The most distinctive feature of this site is a helical glutamate that the starting binder grips from several CDR2 positions at once, through both backbone and side chains. It belongs to a replication factor C C-terminal domain-containing protein from Peronosporaceae. Replication factor C is best known for loading the sliding clamp onto DNA. The binder is a nanobody, and both chains are numbered sequentially as shown. Structures and outcomes alike are predictions from a structure prediction model, and no experiment has checked them.

Target: MTDGGFQAILRLGQGDMRRILNILQATSMAHDVVDEANVYLCTGNPLPKDVEAITHWLFNESFPVAVRKCAEMQKLKGYATSDILQDVYRYTTELELPPRCRMYLYDELAKLEHRLANGTTEELQLASLVAVFAIAREQMADAVAVSSAA

Starting binder: QVQLQESGGGLEQAGDSLRLSCAASGLTSSNNHMGWFRQAPGKEREFVAYILLRSGLAYYTNSVKGRFTISRDNAKNTVYLQMNSLKPEDTAVYYCARAKVPIRTGPVGLVAYWGQGTQVTVSS

Predicted structure:
Amino acid sequence: MTDGGFQAILRLGQGDMRRILNILQATSMAHDVVDEANVYLCTGNPLPKDVEAITHWLFNESFPVAVRKCAEMQKLKGYATSDILQDVYRYTTELELPPRCRMYLYDELAKLEHRLANGTTEELQLASLVAVFAIAREQMADAVAVSSAA
Amino acid sequence: QVQLQESGGGLEQAGDSLRLSCAASGLTSSNNHMGWFRQAPGKEREFVAYILLRSGLAYYTNSVKGRFTISRDNAKNTVYLQMNSLKPEDTAVYYCARAKVPIRTGPVGLVAYWGQGTQVTVSS
Repeated sequence: MTDGGFQAILRLGQGDMRRILNILQATSMAHDVVDEANVYLCTGNPLPKDVEAITHWLFNESFPVAVRKCAEMQKLKGYATSDILQDVYRYTTELELPPRCRMYLYDELAKLEHRLANGTTEELQLASLVAVFAIAREQMADAVAVSSAA
Repeated sequence: QVQLQESGGGLEQAGDSLRLSCAASGLTSSNNHMGWFRQAPGKEREFVAYILLRSGLAYYTNSVKGRFTISRDNAKNTVYLQMNSLKPEDTAVYYCARAKVPIRTGPVGLVAYWGQGTQVTVSS
């Protein structure tokens, strides 16, 4: 077992020893080596590098480019929109966002999660995710303007 | 808390190479996004290069593409800017930045922690 595999299991197990052991057992049964890639492959969670890339596209690319890149990643890797949403949310909790932007993102991401749970189309919700982040970055521009005036 | 220390600046001739380093300390999150900006005298600070620390994806302003390479050493919490084929228009104070959010451009000062800057001067 590699160090990266061990850290991935700890991260995904979230302090639950039963879950940690189940992930370890399932990964070791399915793969010759327990490394980060195989842990994520076995559990079906989006890779941390993919979540980083998706989140960067959400903050930086134009709406049509971000939709295309996120959709291509989703189809290539087989990620469900609900998994993307959950991991993007987790990623944003680790960012030092302005408080208003943070509250906006949390509220809108909760609304998206609710719509997915009620069976709306994944393609529409992926586009909605991109739109939420386009608005969020405009809110950060407004926050800088207010801070600079002070 | 977050501290960034640039090094490696200096005087070079056009066509020469220079490598800048930025060591980071006081980091509290695994989402450490770092990059380089520069400011020429009388001009606004501009984006140069940015790297996503987990994926290694790198982004560059158009005027440095193919000449500059950003890289990272996560074990040392250090980011490098390899500057090849230097031009006089590359003369500026180069600032290391640690992004609070993964935004390449946009509001300066609220979205990054900044180093003190290192002078790069390129003579013709």

That glutamate is the target's Glu52. In the starting model, CDR2 covers it and its helical neighbors Lys49 and His56. CDR1 reaches Tyr91 and Glu94. CDR3 runs past Phe59, Asn60 and Glu96 to a greasy patch formed by Leu97, Met140 and Val144. The starting design is the first baseline.

### Ser55 and Gly106

This variant carries Ser55→Thr in CDR2 and Gly106→His in CDR3. In the baseline, Ser55 packs against the target's Lys49 and hydrogen-bonds to Glu52 through both its backbone and its side chain. Gly106 has no lasting contact with the target.

The variant ranks far worse, so the baseline stands. The model no longer places the binder reliably, which leaves no new contacts to interpret. Histidine is much bulkier than glycine and may not fit at 106, but the pair is not separated here.

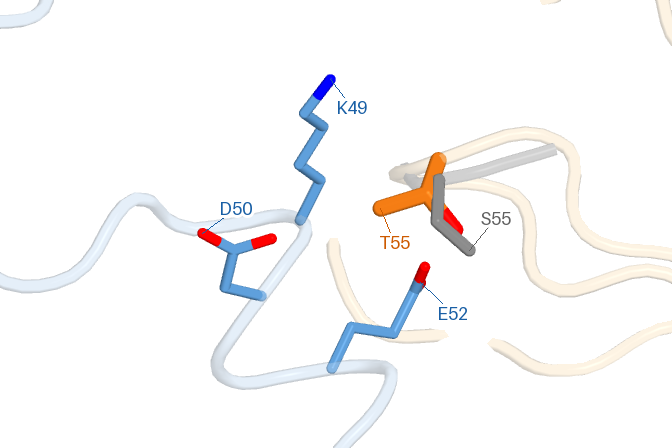
Ser55→Thr laid onto the earlier design's pose, with the old side chain in gray, the new one in orange, and the target's Lys49, Asp50 and Glu52 in blue. Only one of the repeated predictions is pictured each time, with dashes for its possible hydrogen bonds; only those that persist from model to model count as bonds in the text.

### Leu52 and Leu110

Leu52→Phe and Leu110→Phe put aromatic rings at two greasy positions. Leu52, in CDR2, packs on the target's Glu52 and His56. Leu110, in CDR3, packs on Val144.

Together they rank better, and both become part of the new baseline. Phe52 keeps its old contacts and adds Tyr91, while Phe110 now covers Met140 and Ala141 as well as Val144. Nearby, Leu57 settles against Lys49, Glu52 and Ala53, although the backbone hydrogen bonds from Leu53 and Arg54 to Glu52 disappear. The likely gain is the larger nonpolar surface of phenylalanine, with the credit shared between the two positions.

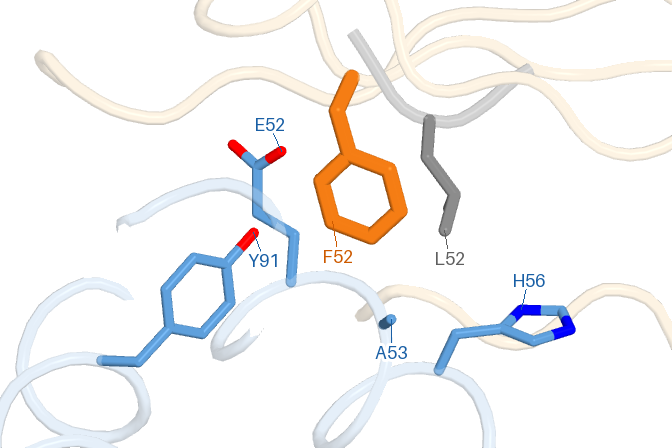
Leu52→Phe beside the target's Glu52, Ala53, His56 and Tyr91.

### Phe52 and Phe110

The same two positions change again, this time to Phe52→Ile and Phe110→Trp. Phe52 lies against the target's Glu52, His56 and Tyr91, and Phe110 against Met140, Ala141 and Val144.

This variant ranks far worse, and the baseline keeps both phenylalanines. Ile52 holds only Glu52, and Trp110 holds only Met140. Asn31 gains a hydrogen bond to Tyr91, but Leu57 lets go of Ala53. Isoleucine has no aromatic ring to set against His56 and Tyr91, which may be part of the loss; how much comes from the tryptophan is unknown.

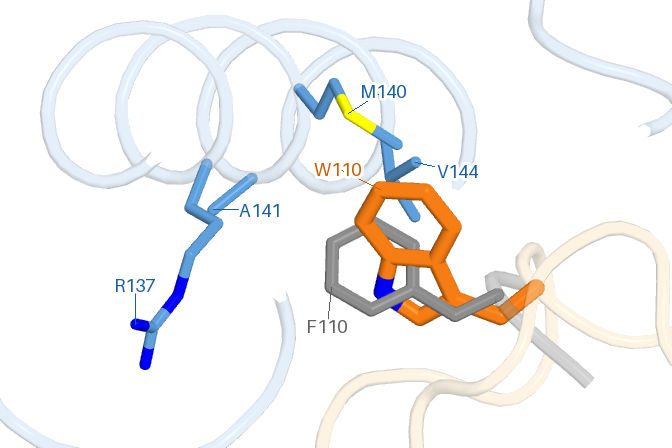
Phe110→Trp near the target's Arg137, Met140, Ala141 and Val144.

### Tyr59 and Lys100

Here the mutations are Tyr59→Phe in CDR2 and Lys100→Arg in CDR3. Tyr59 packs on the target's His56. Lys100 packs on Glu96 and pairs with it backbone to backbone.

The variant ranks about the same as the baseline, which is left unchanged. Phe59 still packs on His56, and Arg100 keeps both the packing and the backbone pairing with Glu96. Both swaps are conservative, one preserving an aromatic ring and the other a positive charge, which probably explains the even result.

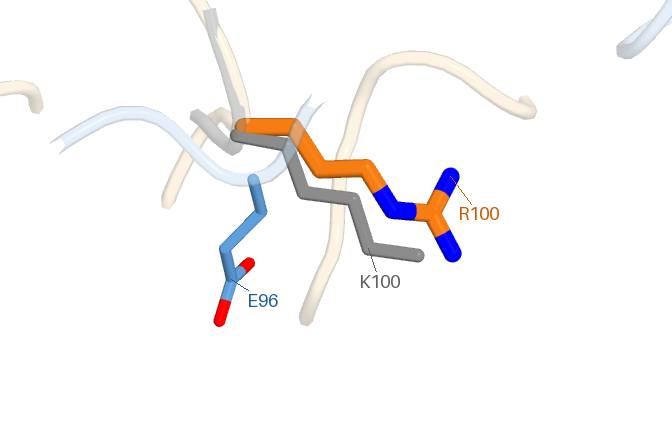
Lys100→Arg beside the target's Glu96.

### Phe52 and Gly109

Phe52→Gly strips the side chain from a position that covers the target's Glu52, His56 and Tyr91. Gly109→Lys adds a long, charged one in CDR3, where glycine only grazes Val144.

The result ranks worse, and neither mutation is carried forward. Gly52 keeps no more than a faint touch on Glu52, while Lys109 does pack on Val144. The surroundings shift too: His33 trades its hydrogen bond to Tyr91 for packing on Glu52 and His56, and Leu57 loses Lys49 and Glu52. The missing aromatic side chain at 52 is the likelier cause, since Lys109 gains a contact, but the variant does not prove it.

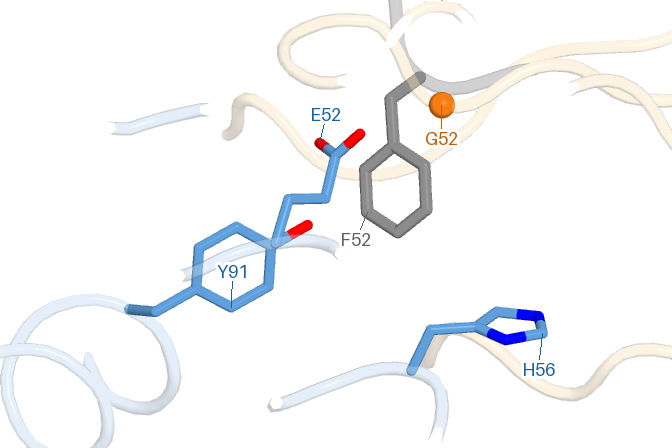
Phe52→Gly beside the target's Glu52, His56 and Tyr91.

### Asn31 and Leu57

Asn31→Arg places a positive charge in CDR1, where asparagine packs on the target's Tyr91 and Glu94 and hydrogen-bonds to Glu94. Leu57→Tyr enlarges a CDR2 residue that packs on Lys49, Glu52 and Ala53.

The pair ranks far worse, and the baseline remains. Arg31 forms a salt bridge with Glu94, as opposite charges would suggest, but gives up Tyr91. Tyr57 reaches His56 and loses Lys49, while Phe52 loses its own packing on His56. These modest exchanges do not account for so large a drop.

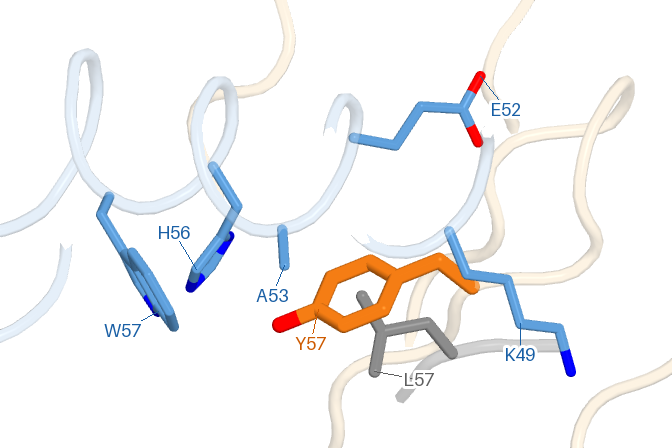
Leu57→Tyr among the target's Lys49, Glu52, Ala53, His56 and Trp57.

### Tyr50, Phe52, Ser55 and Tyr59

Four CDR2 mutations arrive together: Tyr50→Gly, Phe52→Tyr, Ser55→Ala and Tyr59→Arg. Tyr50 packs on and hydrogen-bonds to the target's His56, and Tyr59 packs on the same histidine. Phe52 covers Glu52, His56 and Tyr91. Ser55 packs on Lys49 and hydrogen-bonds to Glu52.

The variant falls far below the baseline, which does not change. Its pose is too uncertain to show what replaces those contacts. Glycine at 50 removes a side chain that both packs and hydrogen-bonds, a plausible contributor, though any of the four could matter.

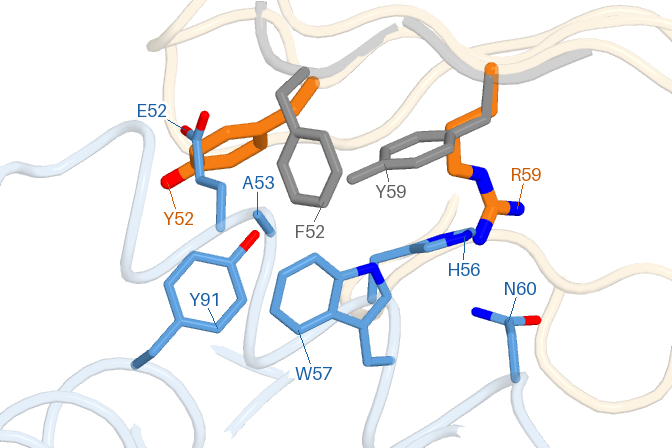
Phe52→Tyr and Tyr59→Arg laid onto the earlier design's pose, near the target's Glu52, Ala53, His56, Trp57, Asn60 and Tyr91.

### Ser29 and Ser55

Ser55→Thr returns, now with Ser29→Tyr in CDR1. Ser29 makes only marginal contact with the target's Glu94. Ser55 packs on Lys49 and hydrogen-bonds to Glu52.

This variant and the baseline rank about the same, so nothing is carried forward. Tyr29 finds no lasting contact. Thr55 keeps everything serine had and adds packing on Pro48 and Glu52. Threonine retains the hydroxyl and adds a methyl group, which may be why it is accommodated.

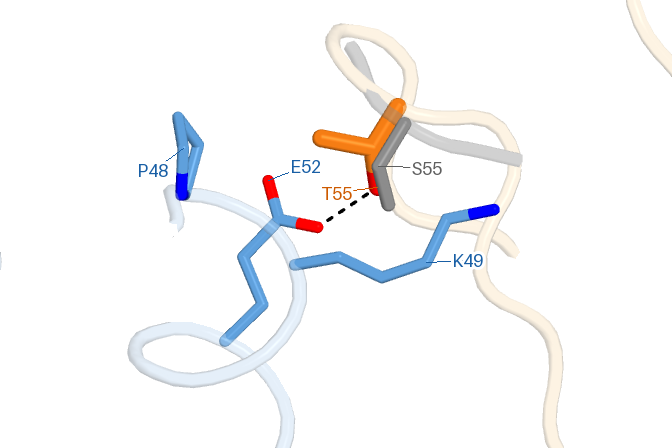
Ser55→Thr against the target's Pro48, Lys49 and Glu52.

### Arg54, Pro102, Arg104 and Phe110

This variant combines Arg54→Lys in CDR2 with Pro102→Ala, Arg104→Asn and Phe110→Pro in CDR3. Arg54 sits near a like charge, the target's Arg11. Pro102 packs on Phe59 and Leu95, and its backbone hydrogen-bonds to Asn60. Arg104 packs on Asn60, bonds to it through its backbone, and forms a salt bridge with Glu61. Phe110 covers Met140, Ala141 and Val144.

It ranks far worse, and the baseline holds. With no dependable pose, the new contacts cannot be read. Asparagine at 104 cannot replace arginine's charge opposite Glu61, one possible cost among several.

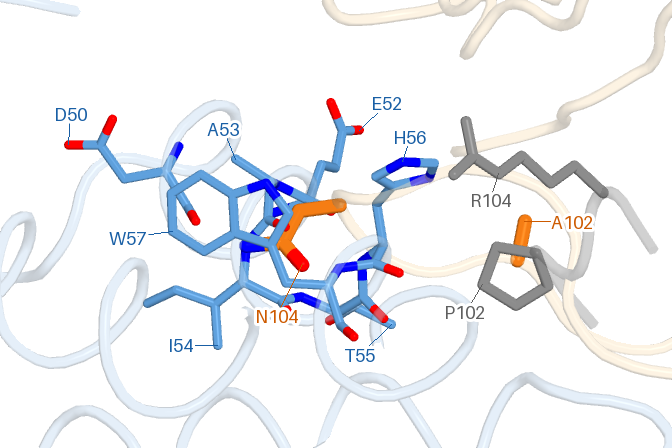
Arg104→Asn and Pro102→Ala laid onto the earlier design's pose, near the target's Asp50, Glu52, Ala53, Ile54, Thr55, His56 and Trp57.

### Tyr50, Arg98, Pro107 and Phe110

The mutations are Tyr50→Trp, Arg98→Gly, Pro107→Leu and Phe110→Pro. Tyr50 packs on and hydrogen-bonds to the target's His56. Arg98 forms a salt bridge with Glu96. Pro107 packs on Val144, and Phe110 on Met140, Ala141 and Val144.

The combination ranks far worse and is set aside. The binder's placement is again unreliable, so no individual effect is visible. Glycine at 98 leaves Glu96 without its charged partner, which may contribute.

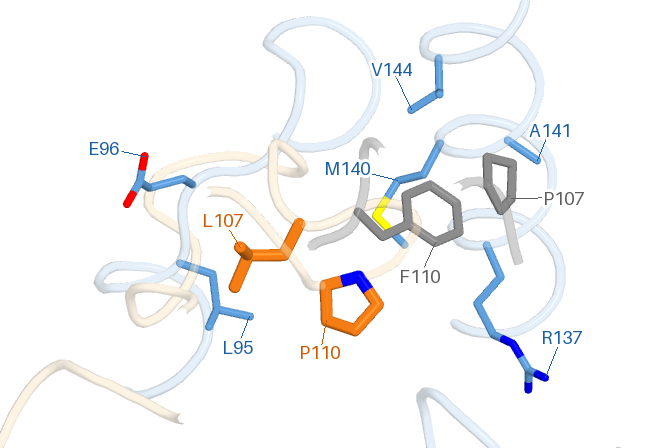
Phe110→Pro and Pro107→Leu laid onto the earlier design's pose, near the target's Leu95, Glu96, Arg137, Met140, Ala141 and Val144.

### Arg54 and Ser55

Arg54→Gly and Ser55→Phe alter adjacent CDR2 residues. Arg54 lies near the target's Arg11, a pairing of like charges. Ser55 packs on Lys49 and hydrogen-bonds to Glu52.

Far worse is the ranking here, and the baseline keeps both original residues. No trustworthy contacts emerge for either newcomer. Phenylalanine's side chain cannot hydrogen-bond to Glu52 as serine's does, a likely handicap, although the glycine may also contribute.

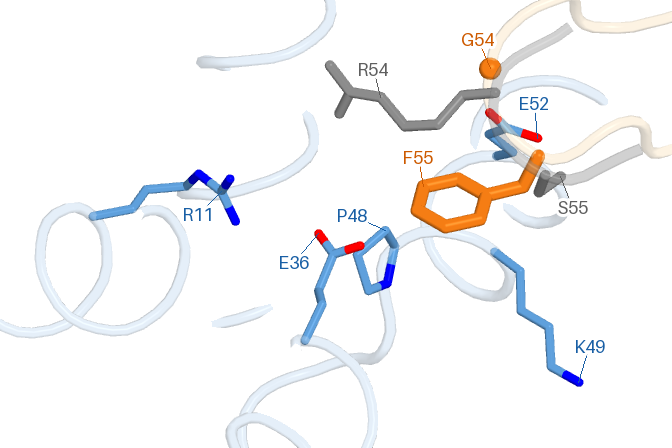
Ser55→Phe and Arg54→Gly near the target's Arg11, Glu36, Pro48, Lys49 and Glu52.

### Ser55, Ile103, Pro107 and Gly109

Ser55→Thr appears once more, joined by three CDR3 mutations: Ile103→Tyr, Pro107→Met and Gly109→His. Ser55 packs on the target's Lys49 and hydrogen-bonds to Glu52. Ile103 packs on Phe59, Pro107 packs on Val144, and Gly109 barely reaches Val144.

This variant ranks better, and all four mutations enter the baseline. Thr55 packs on Pro48, Lys49 and Glu52 and keeps its hydrogen bond. Tyr103 spans Phe59 and Met140, His109 packs on Val144, and Phe110 picks up Pro98. On the other side, Met107 has no lasting contact and Phe52 loses His56. Tyrosine's large aromatic surface probably helps at 103, but the gain belongs to the group.

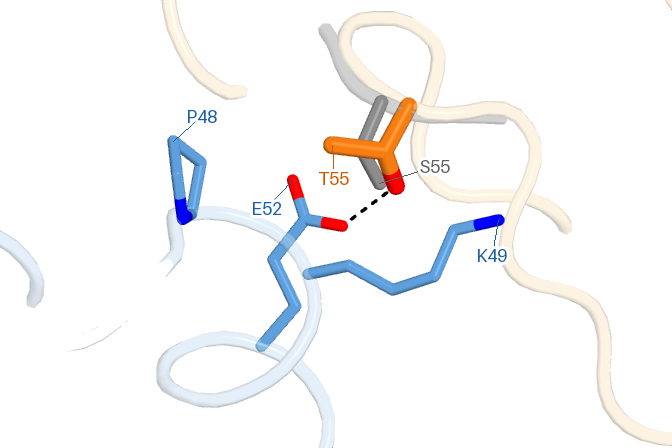
Ser55→Thr against the target's Pro48, Lys49 and Glu52.

### Tyr50 and Pro102

Tyr50→Gln replaces the CDR2 ring that packs on and hydrogen-bonds to the target's His56. Pro102→Ser changes a CDR3 residue that packs on Phe59 and Leu95 while its backbone hydrogen-bonds to Asn60.

The variant ranks far worse, leaving the baseline as it was. The pose is not firm enough to reveal new contacts. Glutamine is polar but has no aromatic ring to lay against His56, so it may replace only part of what tyrosine does; the serine's share is unresolved.

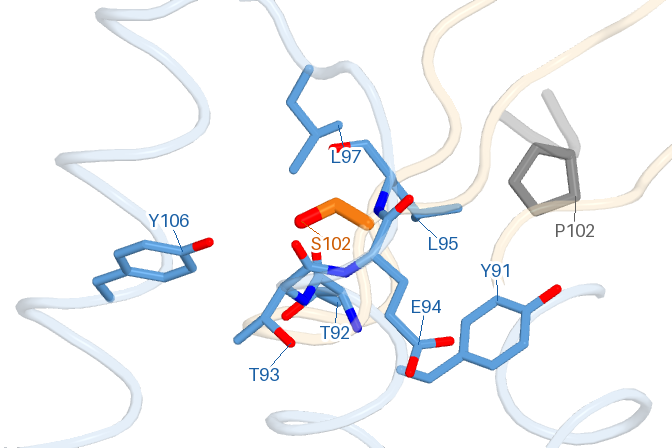
Pro102→Ser laid onto the earlier design's pose, near the target's Tyr91, Thr92, Thr93, Glu94, Leu95, Leu97 and Tyr106.

### Tyr50, Arg54, Val101 and Thr105

Here Tyr50→Thr and Arg54→Ile in CDR2 accompany Val101→Met and Thr105→Gln in CDR3. Tyr50 packs on and hydrogen-bonds to the target's His56. Val101 packs on Leu95, Leu97 and Met140. Arg54 and Thr105 make only marginal contact, with Glu52 and Asn60 respectively.

Ranked against the baseline, this one is far worse, and none of it is kept. The model offers no secure view of the altered interface. Threonine is much smaller than tyrosine and lacks its ring, a reasonable partial explanation.

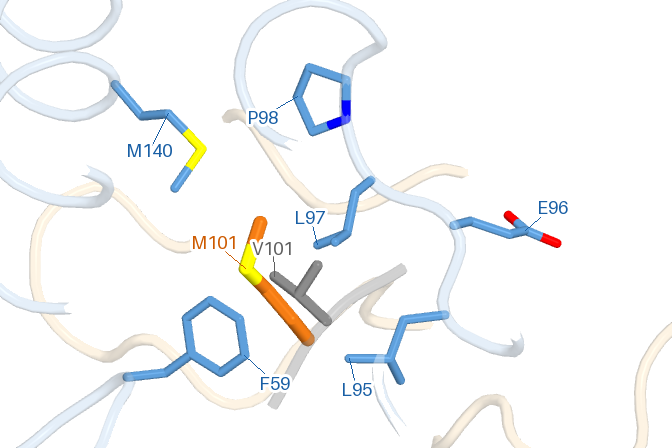
Val101→Met near the target's Phe59, Leu95, Glu96, Leu97, Pro98 and Met140.

### Asn31 and Ala112

Asn31→Asp introduces a negative charge in CDR1, where asparagine packs on the target's Tyr91 and Glu94 and hydrogen-bonds to Glu94. Ala112→Pro changes a CDR3 residue that hardly meets Glu96.

The two designs rank about the same, and the baseline is retained. Neither Asp31 nor Pro112 holds a lasting contact. Aspartate and Glu94 carry like charges, which may explain the lost contact, but the contacts do not show why the ranking holds steady.

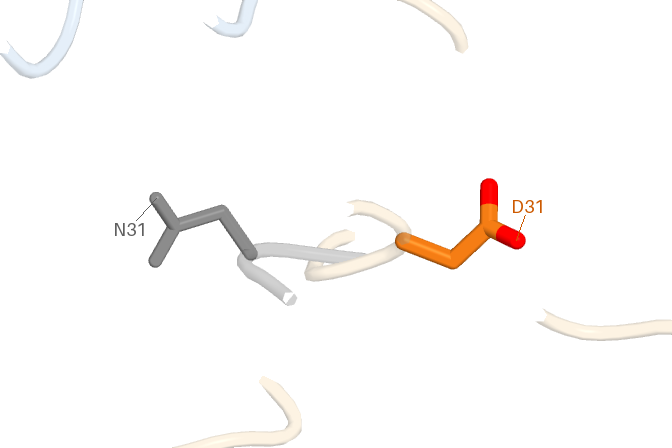
Asn31→Asp, with the old binder laid onto the new pose and no target residue close enough to be drawn.

### The best design and what the site wants

The overall best is the baseline set by the Ser55, Ile103, Pro107 and Gly109 variant, which also carries Phe52 and Phe110. It ranks far better than the starting design, and its predicted interface is confident.

Best binder: QVQLQESGGGLEQAGDSLRLSCAASGLTSSNNHMGWFRQAPGKEREFVAYIFLRTGLAYYTNSVKGRFTISRDNAKNTVYLQMNSLKPEDTAVYYCARAKVPYRTGMVHFVAYWGQGTQVTVSS

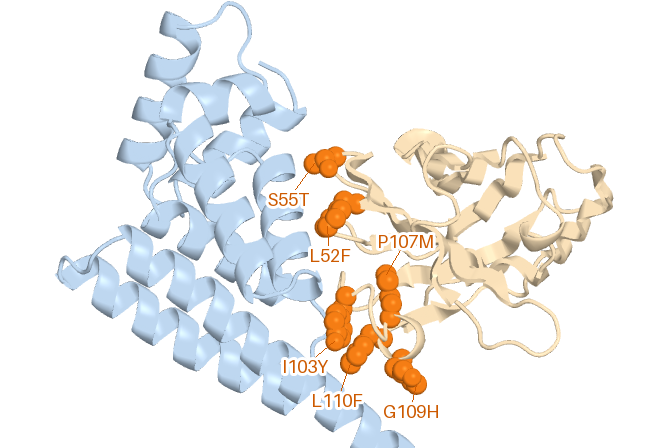
The whole final complex, with the target in pale blue, the binder in pale orange, and the side chains that differ from the start as orange spheres.

The predictions favor a CDR2 that lies closely over the target's Glu52 and His56. Position 52 wants phenylalanine: isoleucine, glycine and tyrosine all appear in variants that lose ground, though always in company. Position 50 is best left as tyrosine, which both packs on and hydrogen-bonds to His56; every variant that replaces it ranks far worse, again never alone. Position 59 seems content with either tyrosine or phenylalanine. At 55, a small side chain with a hydroxyl suits Glu52, and threonine is a sound choice.

In CDR3, the predictions favor broad aromatic side chains over the greasy patch: tyrosine at 103, against Phe59 and Met140, and phenylalanine at 110, against Pro98, Met140 and Val144. Tryptophan and proline at 110 both appear in far worse variants. Histidine at 109 adds a contact with Val144. Near Glu96, a positive charge at 100 can be lysine or arginine, and Arg98 merits keeping for its salt bridge. Pro102 is also best kept, since both variants that change it rank far worse, though neither isolates it.

CDR1 offers less guidance. Losing the Asn31 contacts costs little in the aspartate variant, while gaining a salt bridge to Glu94 does not rescue the arginine one. The main things to avoid are stripping the rings from CDR2, replacing Phe110, and changing several contact residues at once, which hides the cause of any loss.